Side-chain substitutions in a minibinder against a Sulfurihydrogenibium protein

The target is a DUF6036 domain-containing protein from Sulfurihydrogenibium.

Target sequence: MNDKEKILELLKQFVIEKKEPLELILVGALALPFYDVEFRFTYDLDAEIQQGNIEDLYFYLKSKGFESDLSENVSGWSVISMPSGYRERSQIVYQSDLLTIKILSPEDYIIMKLRRGTTQDIEDALAVAKTKKVKKQDLDVLYEKVLKESIKDTALFNFKKIYALFINELLKRQ

Starting binder sequence: QEKEIKLYFLKELFLFLQKVYKSFRKIFKKLLNSDDYSDEFQRIIFTIKYKINRIYDKVKEIFAKEILKLEQ

Structure prediction before any mutation:
């Protein structure tokens, strides 16, 4: 079973057992297969829960050997805001009566990874940018939203530096 | 001048709360990942973590909104 199918079956089983709706935006490494990025499967599911019982999902994932970071607001995970409208830009990758799985737009995913900006985050972002053929112009639109919507402090200054480094590497690989 | 002092205070408090919240998240993650505790205890810890998350999100939203107003 490929990585997308593993993630789909994991979450399908949850809604079958609970018989309650679940709607989420996958973030983090488990979102990568949905951008057609090759990665080593990880037992760490991070998501913004838009509908569903977060406690039940957390302990279900734990019973399946997964760690998870589940929240109603992934923008709040950082001092650096997600660019406004990211939820509306999200893309449905699976939908049934009880289960809706979304991912961020490729551009929003890149911005999210650059908020933390570890070496692995930058490599994940570059891989998504490559497979989804993300353009600097489209990233700059979201980047400017982040600058306007985030408080001005050291974290924002560091984000600007990380973004500049990312863009240089992106353009170098084109 | 008074606006700049208010802005400085609100930013410092906001960033302090973020640091405290990150510390709480680390502690709760360790407790929830340990096999030393009963399922019932871990559900209580999760409930506490979840309620703190929701309060923090609201506090953060209010503070960020006021800070952004003052920065304009």
């Amino acid at each position: 079973m490929n990585d997308k199918e593993k993630i789909l079956e994991l979450l399908k089983q949850f809604v079958i057992e609970k018989k309650e709706p679940l709607e989420l935006i996958l973030v983090g490494a488990l979102a990568l297969p949905f951008y057609d990025v090759e990665f080593r499967f990880t037992y760490d599911l991070d998501a913004e829960i838009q509908q569903g019982n977060i406690e039940d999902l957390y302990f279900y994932l734990k019973s399946k050997g997964f760690e998870s970071d589940l929240s109603e607001n992934v923008s709040g995970w950082s001092v650096i805001s997600m660019p406004s409208g990211y939820r509306e830009r999200s893309q449905i990758v699976y939908q049934s009566d009880l289960l809706t799985i979304k991912i961020l737009s490729p551009e929003d995913y890149i911005i999210m990874k650059l908020r933390r900006g570890t070496t692995q985050d930058i490599e994940d972002a570059l891989a998504v940018a490559k497979t989804k053929k993300v353009k600097k112009q489209d990233l700059d639109v979201l980047y400017e939203k982040v600058l306007k919507e985030s408080i001005k402090d050291t974290a924002l200054f560091n984000f600007k530096k990380i973004y500049a480094l990312f863009i240089n590497e992106l353009l170098k690989r084109q | 001048q008074e606006k700049e002092i208010k802005l400085y205070f609100l930013k410092e408090l906001f960033l302090f709360l973020q640091k405290v919240y990150k510390s709480f998240r680390k502690i709760f993650k360790k407790l929830l990942n340990s096999d030393d505790y009963s399922d019932e205890f871990q559900r209580i810890i999760f409930t506490i973590k979840y309620k703190i998350n929701r309060i923090y999100d609201k506090v953060k939203e209010i503070f960020a909104k006021e800070i952004l107003k003052l920065e304009q």

All structures and effects reported here come from computational prediction, not from measurement.

The first trial makes two substitutions in the starting binder, which serves as the template: N33L and R54H. N33 grazes target Y58 and E67, and R54 forms a salt bridge with target E72. With both included, the binder is predicted to underperform the template, which is kept. L33 rests against E67, while H54 only brushes E72. Histidine is shorter than arginine and mostly uncharged, so the lost bridge is a plausible cause, though neither substitution is tested alone.

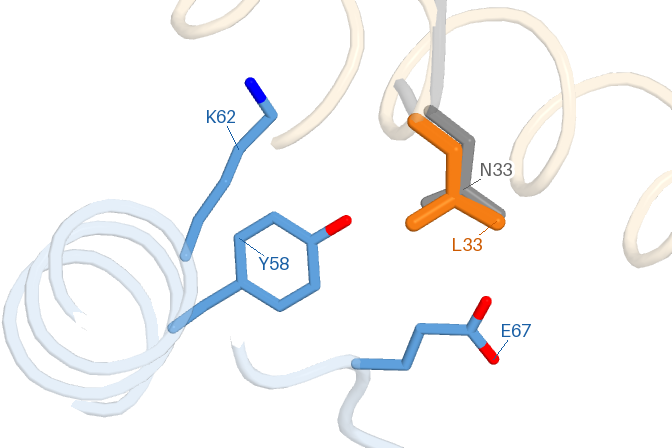
N33L beside target Y58, K62 and E67, with the old side chain gray, the new one orange and target residues blue. These views use one predicted model apiece and draw its polar contacts as dashes; the discussion ignores those that don't recur across predictions.

Trial 2 makes F46K in the binder's second helix, where the phenylalanine lies against target I54, E55, Y58 and F59. Computed binding is far weaker, and the substitution is dropped. The variant cannot be placed on the target with confidence. A flexible, charged chain is probably a poor replacement for a ring on this largely hydrophobic patch.

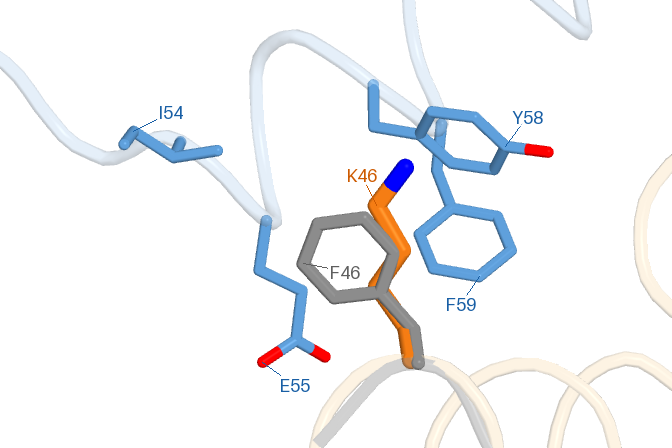
F46K, overlaid on the template's pose, with target I54, E55, Y58 and F59.

Trial 3 combines Q18N and R25K in the first helix. Q18 touches target V79, and R25 pairs with target D69. The two produce tighter predicted binding, and the variant becomes the template. Both shorter side chains make only slight contact with their partners, while binder R43 settles against target E55. These contacts do not clearly explain the gain.

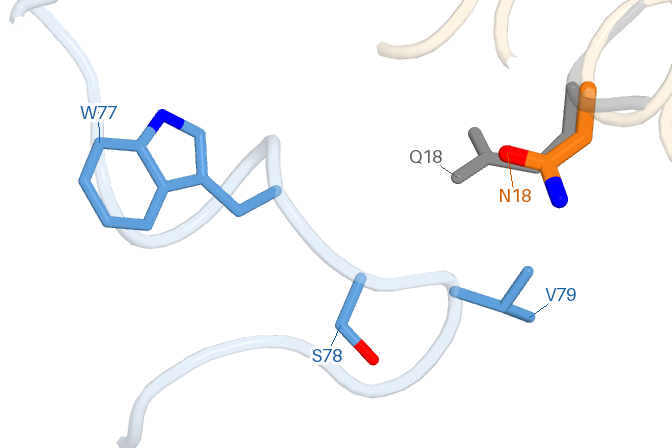
Q18N near target W77, S78 and V79.

Trial 4 places F46R on the patch formed by target I54, E55, Y58 and F59. Predicted affinity worsens sharply, and F46 stays. Again no reliable bound arrangement emerges. Arginine has a flat end group and could in principle pair with E55, but this apparently cannot replace a nonpolar ring.

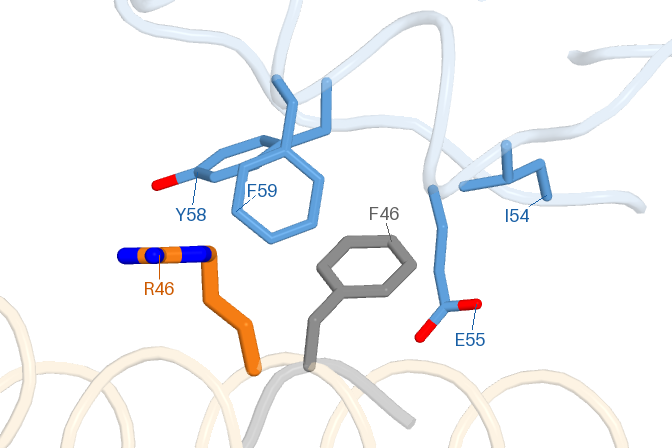
F46R with target I54, E55, Y58 and F59.

Trial 5 makes A64K, replacing an alanine that just reaches target I151. With this substitution, binding is likely to be better, and it joins the template. K64 forms a hydrogen bond to target S81, suggesting that the longer side chain finds a polar partner unavailable to alanine.

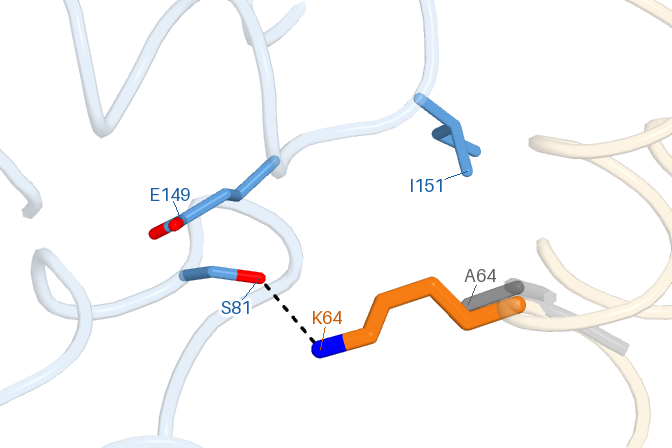
A64K with target S81, E149 and I151.

Trial 6 makes K22F at a position with no consistent target contact. Carrying it, the binder is predicted to bind much as the template does, and K22 is kept. F22 lies against target W77, and binder N18 gains contact with target V79 as binder F14 loses it. An added aromatic contact need not bring a net benefit.

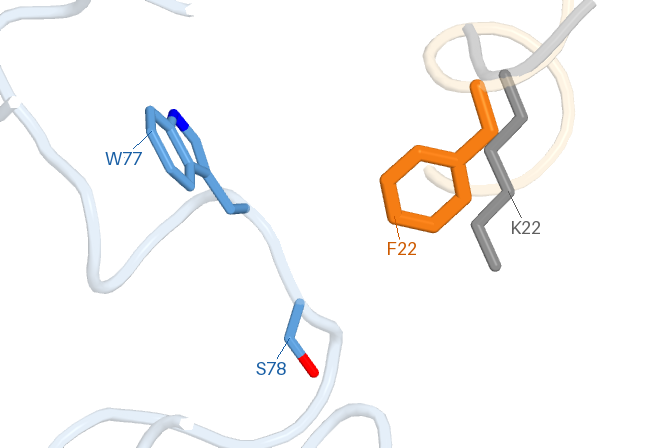
K22F near target W77 and S78.

Trial 7 pairs K25N with Y50N. K25 lightly touches target D69, while Y50 rests on target I54 and hydrogen-bonds to target E72. The variant is expected to track the template closely and is not adopted. N25 has no lasting contact and N50 only skims I54, so neither the charge at 25 nor the tyrosine's hydrogen bond seems essential.

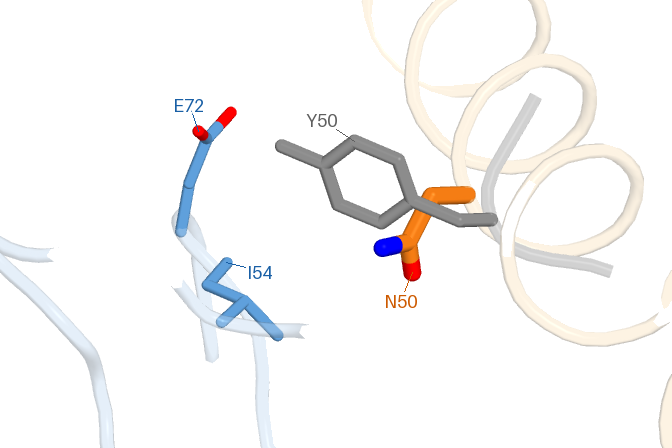
Y50N with target I54 and E72.

Trial 8 makes L32W. The leucine sits against target Y58, and its backbone hydrogen-bonds to target K62. Computed binding is much weaker, so L32 remains. W32 touches both residues and hydrogen-bonds to Y58, but the backbone bond to K62 is gone. The bulky ring may shift the helix from its preferred seat, an inference supported by binder L15 trading target V79 for D153.

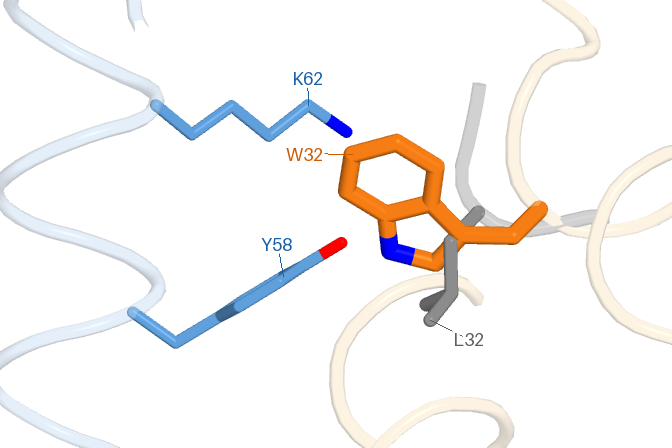
L32W with target Y58 and K62.

Trial 9 combines F46A, at the patch around target Y58 and F59, with Y56H, whose tyrosine grazes target G76. Together they produce looser predicted binding and are discarded. A46 reaches only F59, and H56 makes no stable contact. Binder R43 also loses its salt bridge to target E55, and binder Y50 its hydrogen bond to target E72. Removal of the ring at 46 is the likelier cause, although Y56H may contribute.

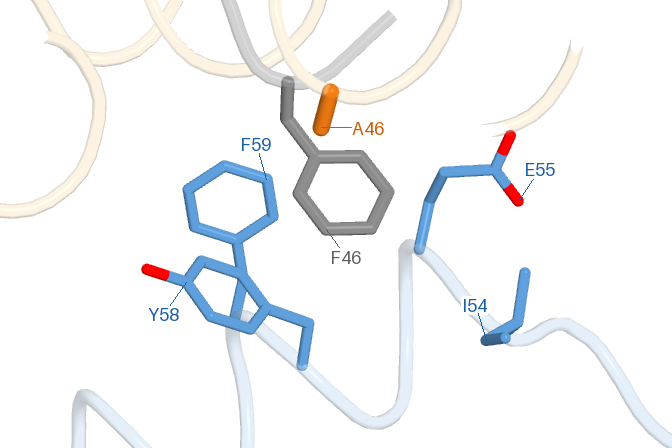
F46A with target I54, E55, Y58 and F59.

Trial 10 makes F46Y and Y50L. F46 covers target I54, E55, Y58 and F59, and Y50 contacts target I54 and E72. Predicted affinity improves, and both substitutions enter the template. Y46 keeps all of the phenylalanine's partners, while L50 retains I54 and gives up the hydrogen bond to E72. Leucine may fit well against the isoleucine while the ring at 46 is preserved, but the credit belongs to the pair.

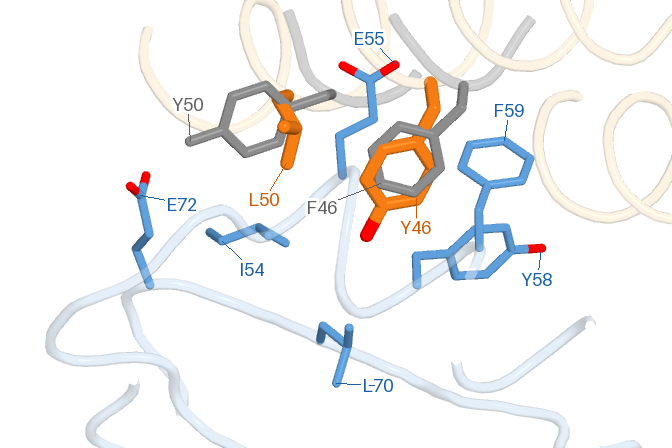
F46Y and Y50L with target I54, E55, Y58, F59, L70 and E72.

Trial 11 makes E71Q near the binder's C-terminus. The glutamate lies along target K152 and hydrogen-bonds to its backbone. Binding is likely to be comparable, and E71 is retained. Q71 preserves both interactions, which suggests that reach and hydrogen bonding matter more here than negative charge.

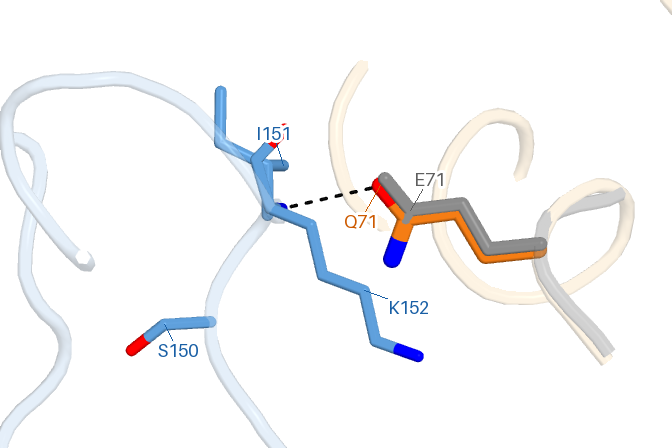
E71Q with target S150, I151 and K152.

Trial 12 makes D57N, where the aspartate rests against target N73. The resulting binder is predicted to be no different in strength, and the template stands. N57 only brushes target N73 and G76, so the original contact probably contributes little.

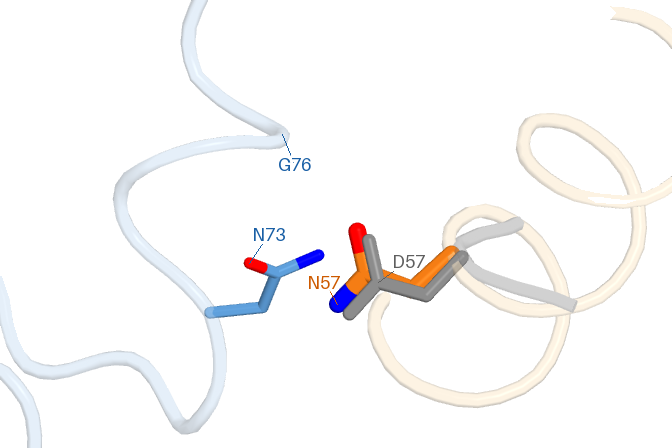
D57N with target N73 and G76.

Trial 13 brings K22F and E71Q together. K22 has no regular partner, and E71 holds target K152. With both included, the binder is expected to match the template, which is unchanged. F22 again meets target W77, and Q71 keeps the backbone hydrogen bond. Two substitutions that appear neutral separately show no hidden benefit in combination.

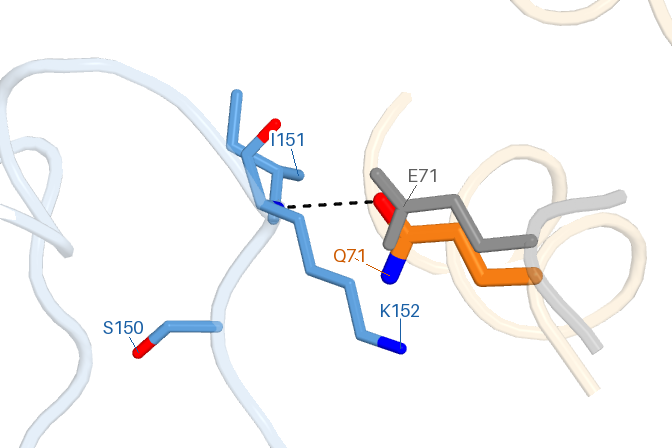
E71Q in the double variant, with target S150, I151 and K152.

Trial 14 makes E71V at the same contact with target K152. Computed binding is weaker, and the substitution is rejected. V71 has no sustained contact with the target, and binder R43 loses its bridge to target E55. That bridge also lapses with E71Q alone, without a predicted penalty, so the better explanation is that valine is too short and has no side-chain group for hydrogen bonding.

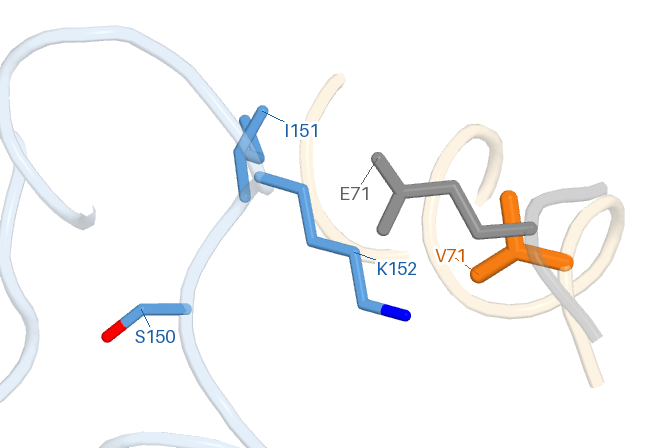
E71V with target S150, I151 and K152.

Trial 15 makes R43N. The arginine forms salt bridges with target E55 and D56 and lies against target F59. The substitution produces looser predicted binding, so R43 stays. N43 keeps only the F59 contact. A short, neutral amide presumably cannot complement the two acidic side chains.

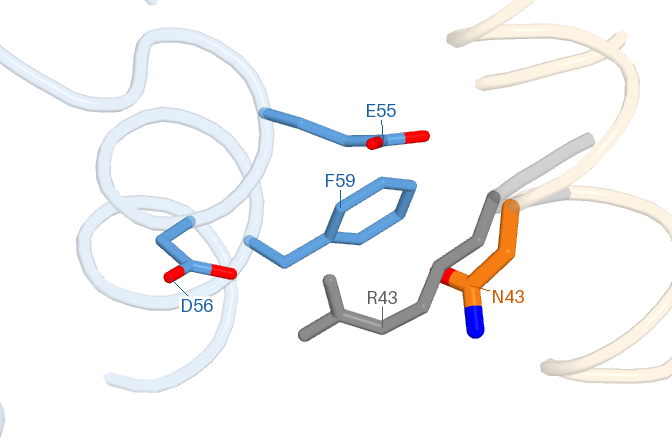
R43N with target E55, D56 and F59.

Trial 16 combines R43T and E71W, replacing the partner of target E55 and D56 and the partner of target K152. Predicted affinity falls steeply, and neither is kept. T43 touches only target F59, and W71 lies against K152 without the backbone hydrogen bond. Losing polar anchors at two separate sites may account for the size of the drop, though their shares cannot be separated.

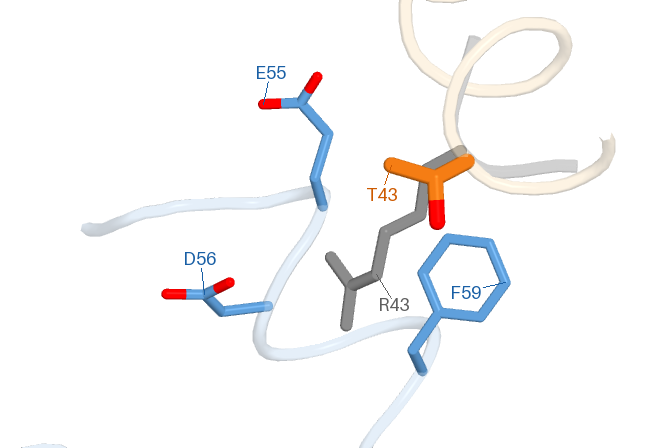
R43T with target E55, D56 and F59.

Trial 17 makes Y46F and T47V. Y46 covers target I54, E55, Y58 and F59, and T47 hydrogen-bonds to E55. Binding is likely to be comparable, and the template is retained. F46 keeps the same partners, while V47 makes only a glancing contact with E55. Both hydroxyl groups therefore seem dispensable.

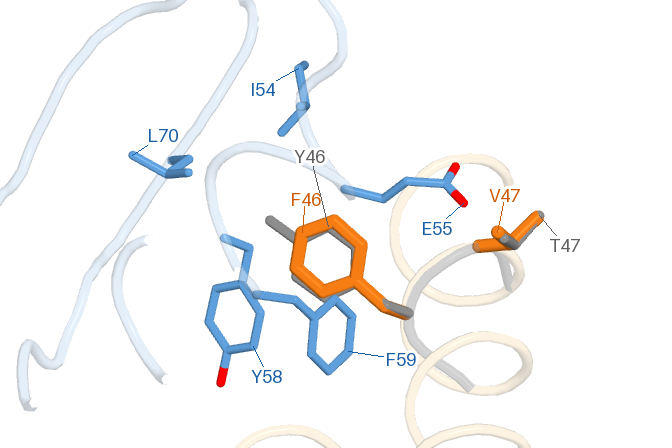
Y46F and T47V with target I54, E55, Y58, F59 and L70.

The best design is the template from trial 10, carrying Q18N, R25K, F46Y, Y50L and A64K. It is predicted to bind far better than the starting binder, with a confidently modelled interface.

Final binder sequence: QEKEIKLYFLKELFLFLNKVYKSFKKIFKKLLNSDDYSDEFQRIIYTIKLKINRIYDKVKEIFKKEILKLEQ

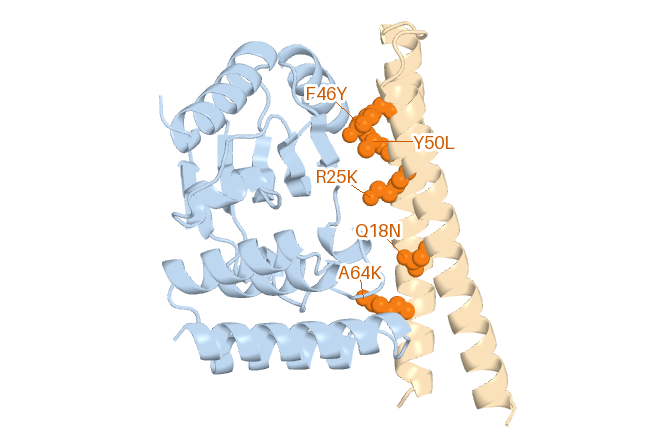
The final complex, with the target pale blue, the binder pale orange and side chains that differ from the start as orange spheres.

The predictions favor, above all, an aromatic ring at binder position 46, either phenylalanine or tyrosine, over target I54, E55, Y58 and F59. Around it they favor leucine at 32 against target Y58, arginine at 43 facing target E55 and D56 and, on the evidence of paired substitutions, leucine at 50 against target I54 and arginine at 54 beside target E72. Farther along, they favor lysine at 64 reaching target S81, and glutamate or glutamine at 71 bonding to the backbone of target K152. Binder F14, I67 and L68 surround target I151, and binder K11 and K60 bond to the target backbone, but these positions are untested.

Binder positions 22, 25, 47 and 57 appear tolerant of the changes tried. The predictions disfavor a positively charged or very small residue at 46, tryptophan at 32, short neutral side chains at 43, and a residue at 71 that gives up the backbone hydrogen bond.